A protein surface that mixes small hydrophobic side chains with carboxylates poses a double problem: a binder has to cover the nonpolar atoms without stranding the charges away from water or a polar partner. The site considered here, on a bacterial demethylmenaquinone methyltransferase, was such a surface, formed mainly by a helix and a neighboring strand. All structures and binding effects described here were inferred by computation, and none was observed experimentally.

Target sequence: MSNVFPTEKTDTAHLAWEKRWQTEEGRADWLRANEGVSTLIGKFQQAERTRALDIGCGVGRHALAFARAGFETHAIDLSEAGLAQLQESANAGGLNIATHLAPMTELPFESGTFDYVLSFNVIYHGDPTVVQKAISEIARVLKPGGIYQGTMLSKRNSNFGIGREIAPDTWVKDGEDDKNHPHFYCCAAELVDLFDDFELSYLEDKEHRKPGSWHWHMIAEAKQ

Starting minibinder, 64 residues: TKRITIEVDADDSLEAAAEAAARARFPGFKIIADPHRRSDDEAVVVIRDPDDGRIRVITYRRRR

Folding the sequences together gives this model.
């Protein structure tokens, strides 16, 4: 008998993140842009790339970084609290950022809109079907030759295999705020298969600050 | 992403044989992760080309 019997939606991470964004304490660890993202932004400025999308932007640390760098910036999340905080920060900084309340599985943009799409600690919040749909939407909204930067959870992650497996390689830890919604994990070979519509130019399994928090970091070019 | 399939002799661990074959055939490439066992007779090695940074996928199939 399979131990994976989800009868419910697996794209529920936004409910936990909405709660987190409503308090100053919940926001505190998410205010600085990631160094890898900042590095790639610098390279885009030299290459005259102009449109960027921050998927699952939360309170918008990366969207703010894009806007400061002069990109036409779009940010998308399902959390009203996160988007409200982002607009407040953008207004305070004199930055223009277009925010959208929408799911990663149905991006409200035409095909071929963006030069750069980022999803940092976002798209692995769902089962394989949800994850595949998000990746397909990212590929769709990128211009031919456009760049995706993102993360996925590594099977080296200490949380892999802990809790209930509700779909293939998708786990939930009941009773923990950060982990009480689905998390999908993959190895390198599986990741490359998931991103078959892309040409990967960077892939590294990195341990984040919390011990055991292993994530794949990738940069990829859209083939279409 | 470039994918190729190569046959390998593996009396013991197919993963170990695949890793050794990848190191011998692609000297200087970085192996991104431990080989992934796909089936009884196939293991996958993901490598990075040091010259262009591109990711390559090598399927090592056990020779019959």
């Amino acid at each position: 008998m399979s131990n994976v019997f989800p009868t419910e939606k697996t794209d529920t991470a936004h409910l936990a993140w909405e709660k987190r964004w409503q308090t100053e304490e919940g926001r505190a660890d998410w205010l600085r842009a990631n160094e890898g993202v900042s590095t790639l932004i610098g390279k885009f400025q030299q290459a005259e790339r102009t449109r960027a999308l921050d998927i699952g932007c939360g309170v918008g640390r990366h969207a703010l970084a894009f806007a400061r760098a002069g990109f036409e910036t779009h940010a998308i999340d399902l959390s009203e609290a996160g988007l409200a905080q982002l607009q407040e920060s953008a207004n305070a900084g004199g930055l223009n950022i277009a925010t959208h309340l929408a799911p990663m599985t149905e991006l409200p943009f035409e095909s071929g809109t963006f030069d750069y799409v980022l999803s940092f600690n976002v798209i692995y919040h769902g089962d394989p079907t949800v994850v595949q749909k998000a990746i397909s939407e990212i590929a769709r909204v990128l211009k031919p030759g456009g760049i995706y930067q993102g993360t996925m959870l590594s099977k080296r992650n200490s949380n892999f295999g802990i809790g209930r497996e509700i779909a293939p390689d998708t786990w939930v830890k009941d009773g923990e705020d950060d982990k009480n919604h689905p998390h999908f994990y993959c190895c390198a070979a599986e990741l490359v298969d998931l991103f078959d519509d892309f040409e990967l130019s960077y892939l590294e399994d990195k341990e984040h600050r919390k011990p055991g928090s292993w994530h794949w970091h990738m940069i990829a070019e859209a083939k279409q | 992403t470039k994918r190729i399939t190569i046959e390998v002799d593996a009396d013991d661990s197919l993963e170990a044989a695949a890793e050794a074959a990848a190191r011998a055939r692609f000297p200087g490439f970085k192996i991104i992760a431990d080989p992934h066992r796909r089936s009884d007779d196939e293991a996958v090695v993901v490598i990075r080309d040091p010259d262009d940074g591109r990711i390559r996928v090598i399927t090592y199939r056990r020779r019959r």

Every residue numbered above 64 in what follows belongs to the target, and the rest belong to the binder. In the starting model, binder residues T1, H36, V44, V46 and V57 lay against the target helix, while R3 paired with D193 and D196. I32 and I55 met the hydrophobic group of L200, L203 and W216. Each design was made from the best one so far, called the reference, and compared with it.

Owing to V46A, the predicted complex weakened greatly. In the reference, V46 on the binder's third strand rested against A188 and A189 of the target helix, but with alanine no reliable binding arrangement emerged. The valine's two methyl groups were probably needed to reach such short target side chains. V46 was retained.

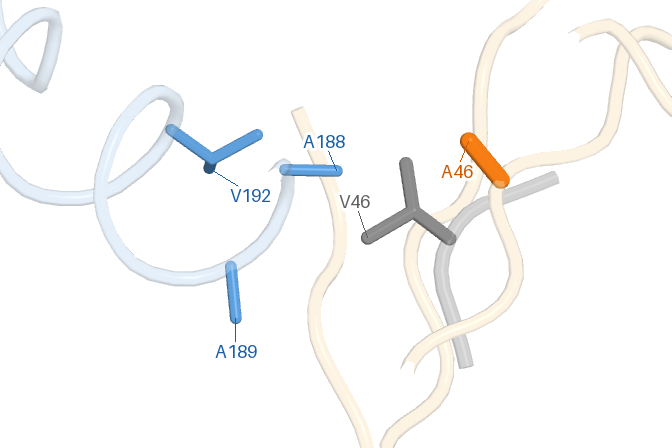
V46A near target A188, A189 and V192, with the old side chain in gray, the new one in orange and target residues in blue. Each close-up shows one of several predicted models, with close polar atoms joined by dashes; the text counts only contacts that most of the models share.

For A33G, the computed binding verdict was favorable. This loop alanine had grazed A188 and W216, and glycine grazed only W216. Elsewhere, H36 gained contact with E190 and R38 formed a salt bridge with D193, while T1 lost its hydrogen bond to the L200 backbone. A smaller, more flexible residue may have let the binder settle differently against the helix. This design became the reference.

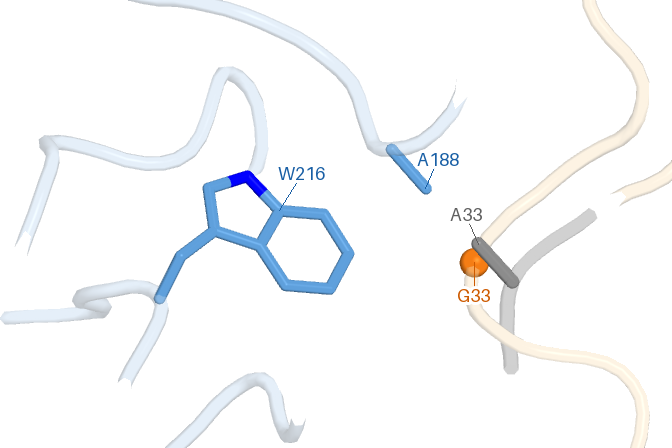
A33G beside target A188 and W216.

The V57Y design was expected to bind more tightly than the reference. On the fourth strand, valine had touched only V192, whereas tyrosine spread over A189, V192 and D193 and hydrogen-bonded to D193. V46 also reached V192, although the R38 salt bridge disappeared. Tyrosine plausibly suited this mixed patch because its ring covered nonpolar atoms while its hydroxyl could engage the carboxylate. The mutation was carried forward.

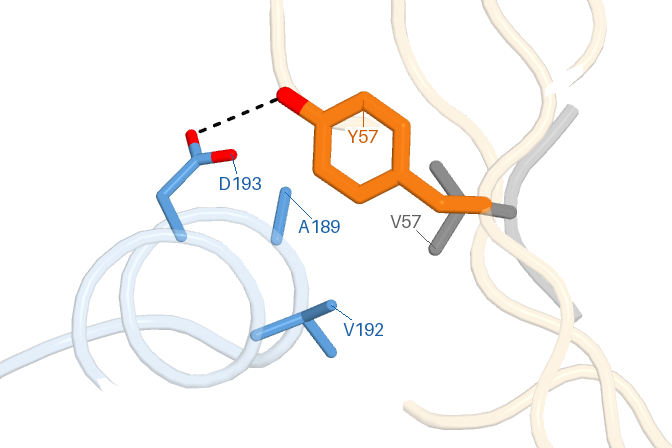
V57Y with target A189, V192 and D193.

When L14I was introduced, the modelled complex was essentially no different. Neither isomer made a lasting contact with the target from this position in the binder's helix, so moving the side chain's branch point had little to act on. The reference kept leucine.

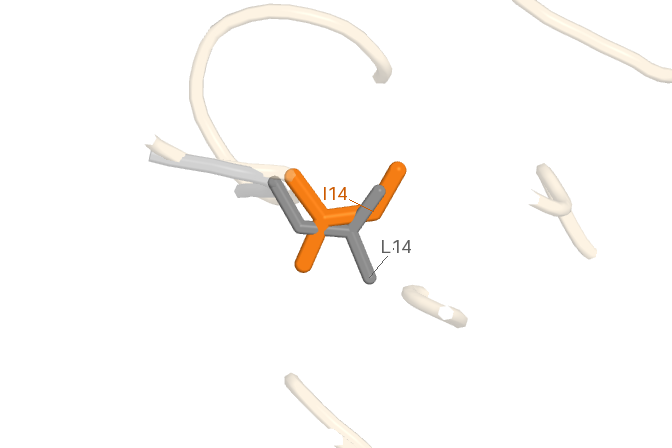
L14I, with no target residue close enough to be drawn.

The predicted consequence of D51N for complex formation was negligible. The mutation removed a negative charge from a binder loop, but neither the acid nor the amide engaged the target steadily. It was not adopted.

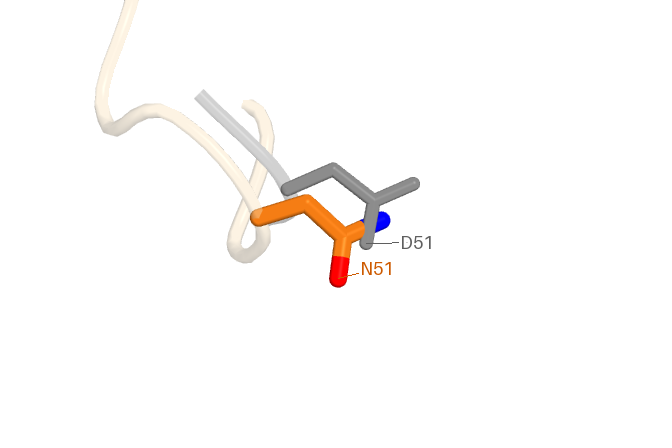
D51N, with no target residue in drawing range.

With R3N, the computed complex weakened sharply. Arginine on the first strand had formed salt bridges with D193 and D196, and the shorter, neutral asparagine held neither. T1 also lost its packing against V192, and Y57 its packing against A189. A backbone hydrogen bond gained between I55 and L200 evidently did not compensate for the missing reach and charge. R3 stayed.

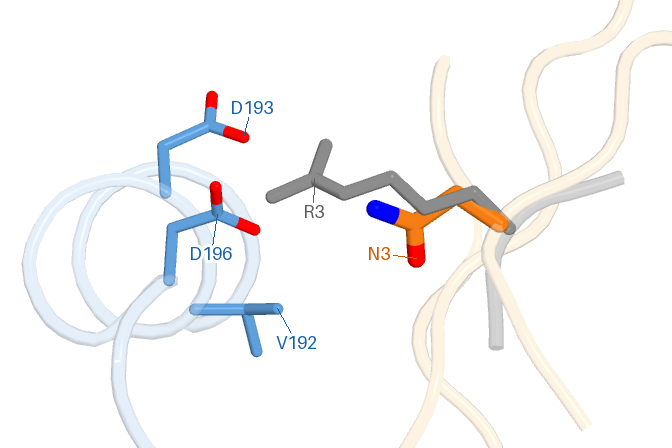
R3N near target V192, D193 and D196.

For D11G, R61K and R64Q together, the predicted verdict was neutral. Positions 11 and 64 lay in loops and position 61 on the fourth strand, all without steady target contacts before or after. T1 recovered its hydrogen bond to the L200 backbone, but with no clear overall benefit, and the reference was unchanged.

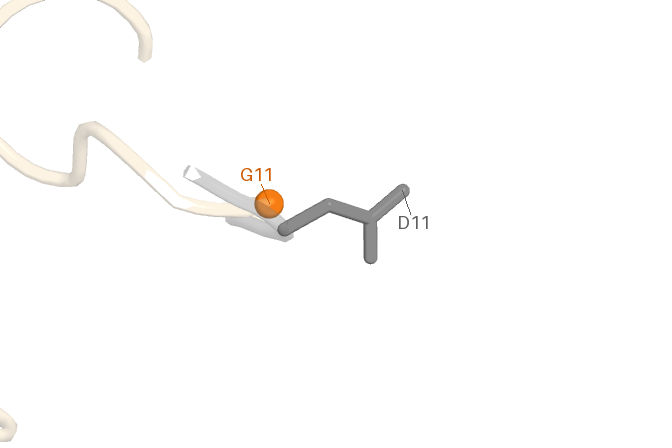
D11G, with no target residue near enough to show.

The design carrying R61K alone was expected to bind about as tightly as the reference. Lysine preserved the positive charge and, like arginine, found no regular partner on the target. This argued against a large effect of R61K having been masked in the preceding combination. It was set aside.

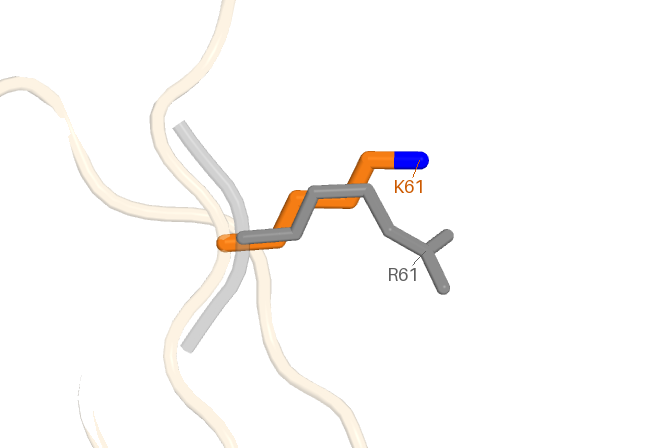
R61K, with no target residue close enough to appear.

When I55L was introduced, the predicted complex was about as tight as before. Isoleucine on the fourth strand lay against L200 in the reference, and leucine touched both L200 and L203. Either aliphatic shape apparently suited these target leucines, and the added contact brought no clear advantage. I55 remained.

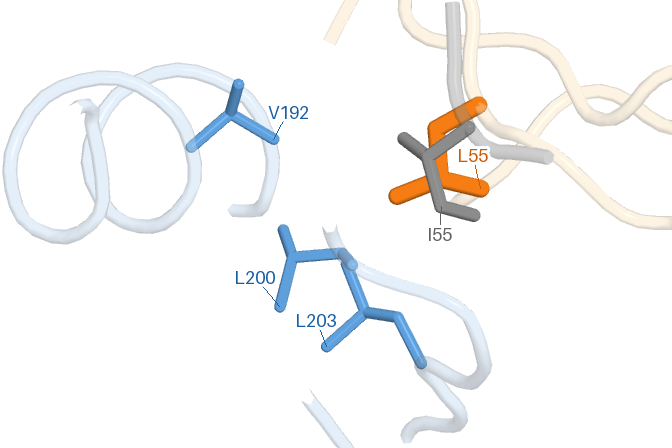
I55L among target V192, L200 and L203.

The computed effect of I32V on complex formation was close to none. Valine, one carbon smaller, preserved this loop position's packing against L203 and W216. The patch thus seemed to tolerate a modest trim when the side chain remained branched and nonpolar. The reference kept isoleucine.

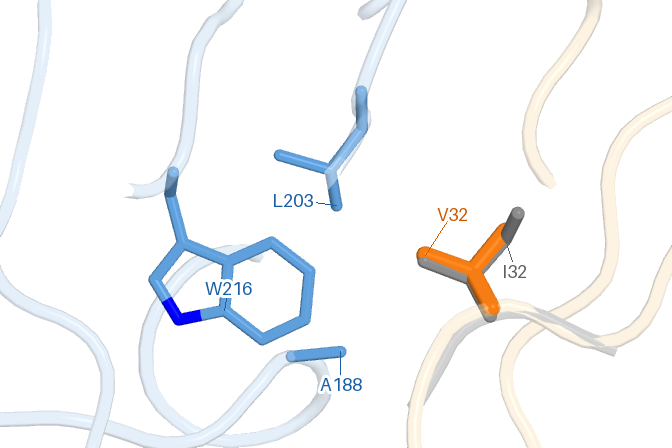
I32V beside target A188, L203 and W216.

Owing to R3E, the modelled complex became far weaker. The salt bridges to D193 and D196 vanished, along with the packing of T1 against V192. Glutamate would be repelled by these aspartates, but neutral asparagine had also been very costly, so loss of the arginine's pairing was the simplest explanation for both designs. The mutation was discarded.

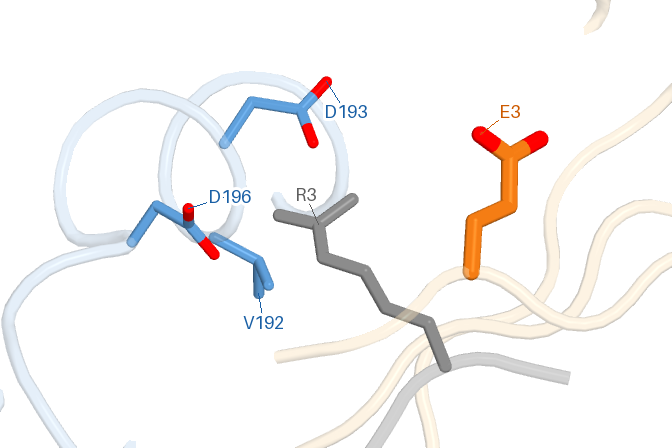
R3E with target V192, D193 and D196.

For I55E, the computed binding verdict was strongly unfavorable. Isoleucine had rested on L200, whereas the glutamate design could not be placed on the target with confidence. Since leucine had been tolerated here, the likely cause was the cost of stripping water from a carboxylate and pressing it against hydrocarbon. I55 was retained.

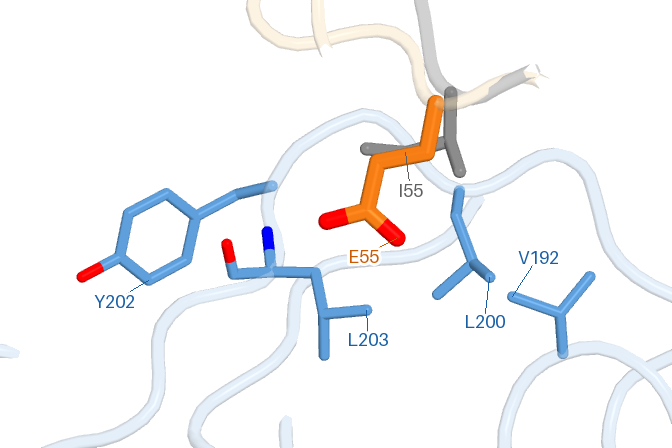
I55E laid onto the reference pose, near target V192, L200, Y202 and L203.

The Y57E design was expected to bind far more weakly than the reference. Glutamate still touched V192, but it gave up the tyrosine's broader packing and hydrogen bond, and it placed a negative charge close to D193. Lost coverage and repulsion probably both contributed, outweighing the return of the R38 salt bridge to D193 and the backbone bond between I55 and L200. Tyrosine stayed.

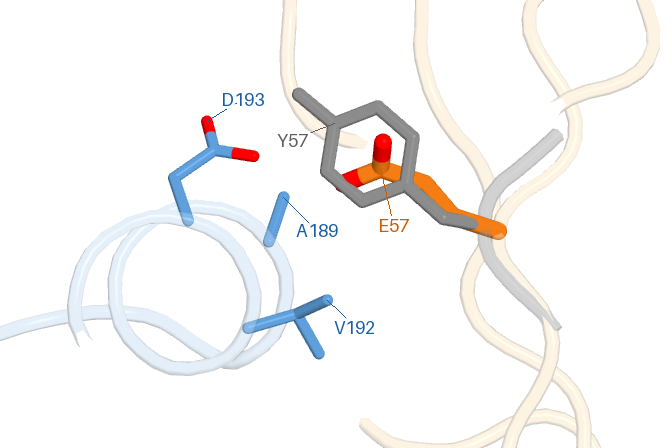
Y57E near target A189, V192 and D193.

When F29S, R38K and P50A were introduced together, the predicted complex was tighter. On the second strand, K38 formed a salt bridge with D193, where the reference arginine had no steady partner, and T1 regained its hydrogen bond to the L200 backbone. Loop positions 29 and 50 made no lasting target contact in either form. The new ion pair was a plausible contributor, but no design separated it from possible effects of the loop mutations on the fold. All three entered the reference.

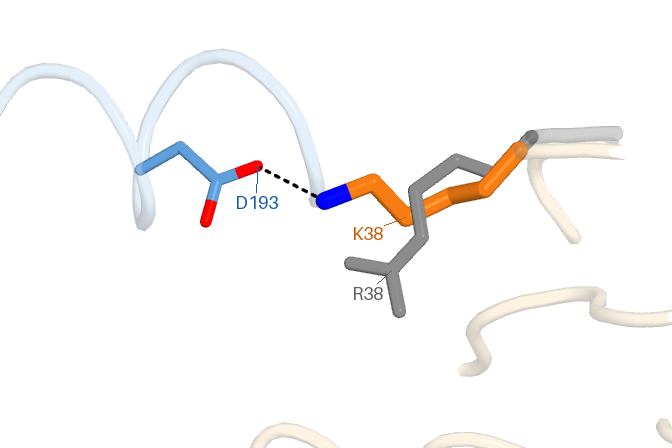
R38K beside target D193.

The joint consequence of T1N, G33I and I55V was a large loss in predicted binding. In the reference, T1 touched V192 and hydrogen-bonded with E199 and L200, G33 brushed W216, and I55 covered L200 and L203. The new design had no dependable bound arrangement. Isoleucine might have crowded the loop near W216, asparagine might have disturbed the terminal contacts, or valine might have fallen short of the leucines, but the blame could not be assigned. None was kept.

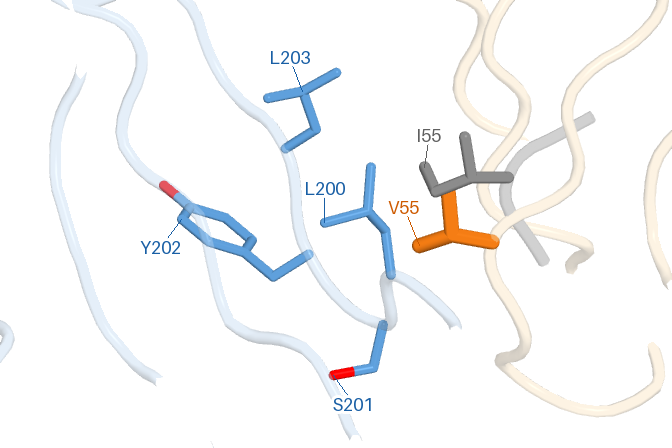
I55V with target L200, S201, Y202 and L203.

With E19L, the modelled complex stayed about as stable as before. Exchanging a charge for a hydrophobic group was a substantial chemical change, but this position in the binder's helix had no persistent target contact with either residue. The reference kept glutamate.

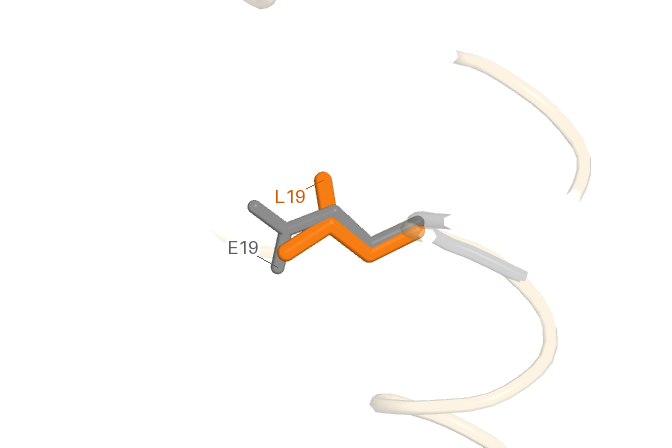
E19L, with no target residue within drawing distance.

For I32Q, the predicted verdict was unfavorable. Glutamine maintained contact with W216, but exchanged packing against L203 for a hydrogen bond to its backbone. Because valine had preserved both the packing and the predicted binding, nonpolar contact seemed worth more here than a bond from an amide that water could satisfy equally well. I32 was retained.

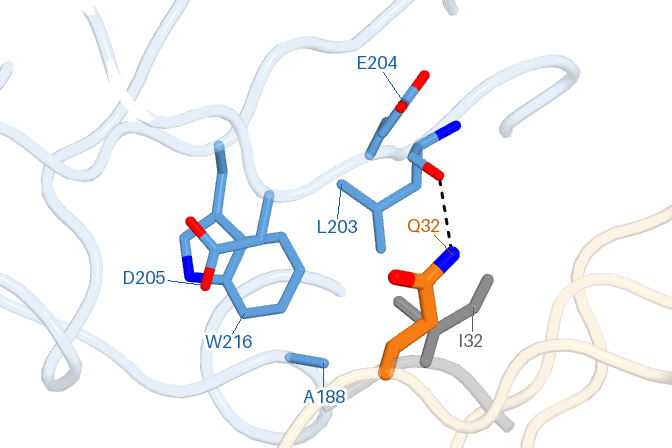
I32Q near target A188, L203, E204, D205 and W216.

The best design overall carried F29S, A33G, R38K, P50A and V57Y. It was predicted to bind far better than the starting minibinder, with a confidently modelled interface.

Final sequence: TKRITIEVDADDSLEAAAEAAARARFPGSKIIGDPHRKSDDEAVVVIRDADDGRIRYITYRRRR

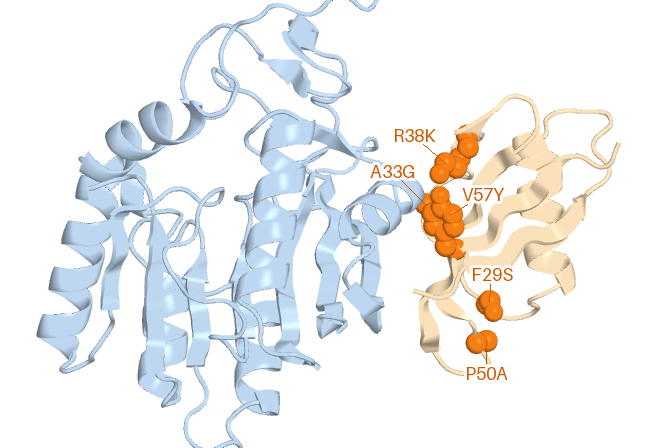
The whole final complex, with the target in pale blue, the binder in pale orange and side chains that differ from the start as orange spheres.

Taken together, the predictions favored a binder with nonpolar side chains over the target's hydrophobic patches and positive or hydrogen-bonding groups beside its acids. Binder position 46 needed more bulk than alanine to cover A188 and A189, and valine supplied it. Position 55 accepted isoleucine or leucine against L200 and L203, and position 32 accepted isoleucine or valine against L203 and W216, with glycine preferred to alanine next door at 33. Tyrosine at 57 served both kinds of chemistry, covering the helix while bonding to D193.

Among the charged contacts, the predictions most clearly favored arginine at binder position 3, paired with D193 and D196. The final model also included salt bridges from K38 to D193 and from R54 to E199, hydrogen bonds from T1, and packing by H36 and V44, although none of these positions was tested alone. The changes to avoid, according to the predictions, were shrinking V46, removing or reversing the charge of R3, putting a polar amide at 32, and placing a carboxylate at 55 or 57.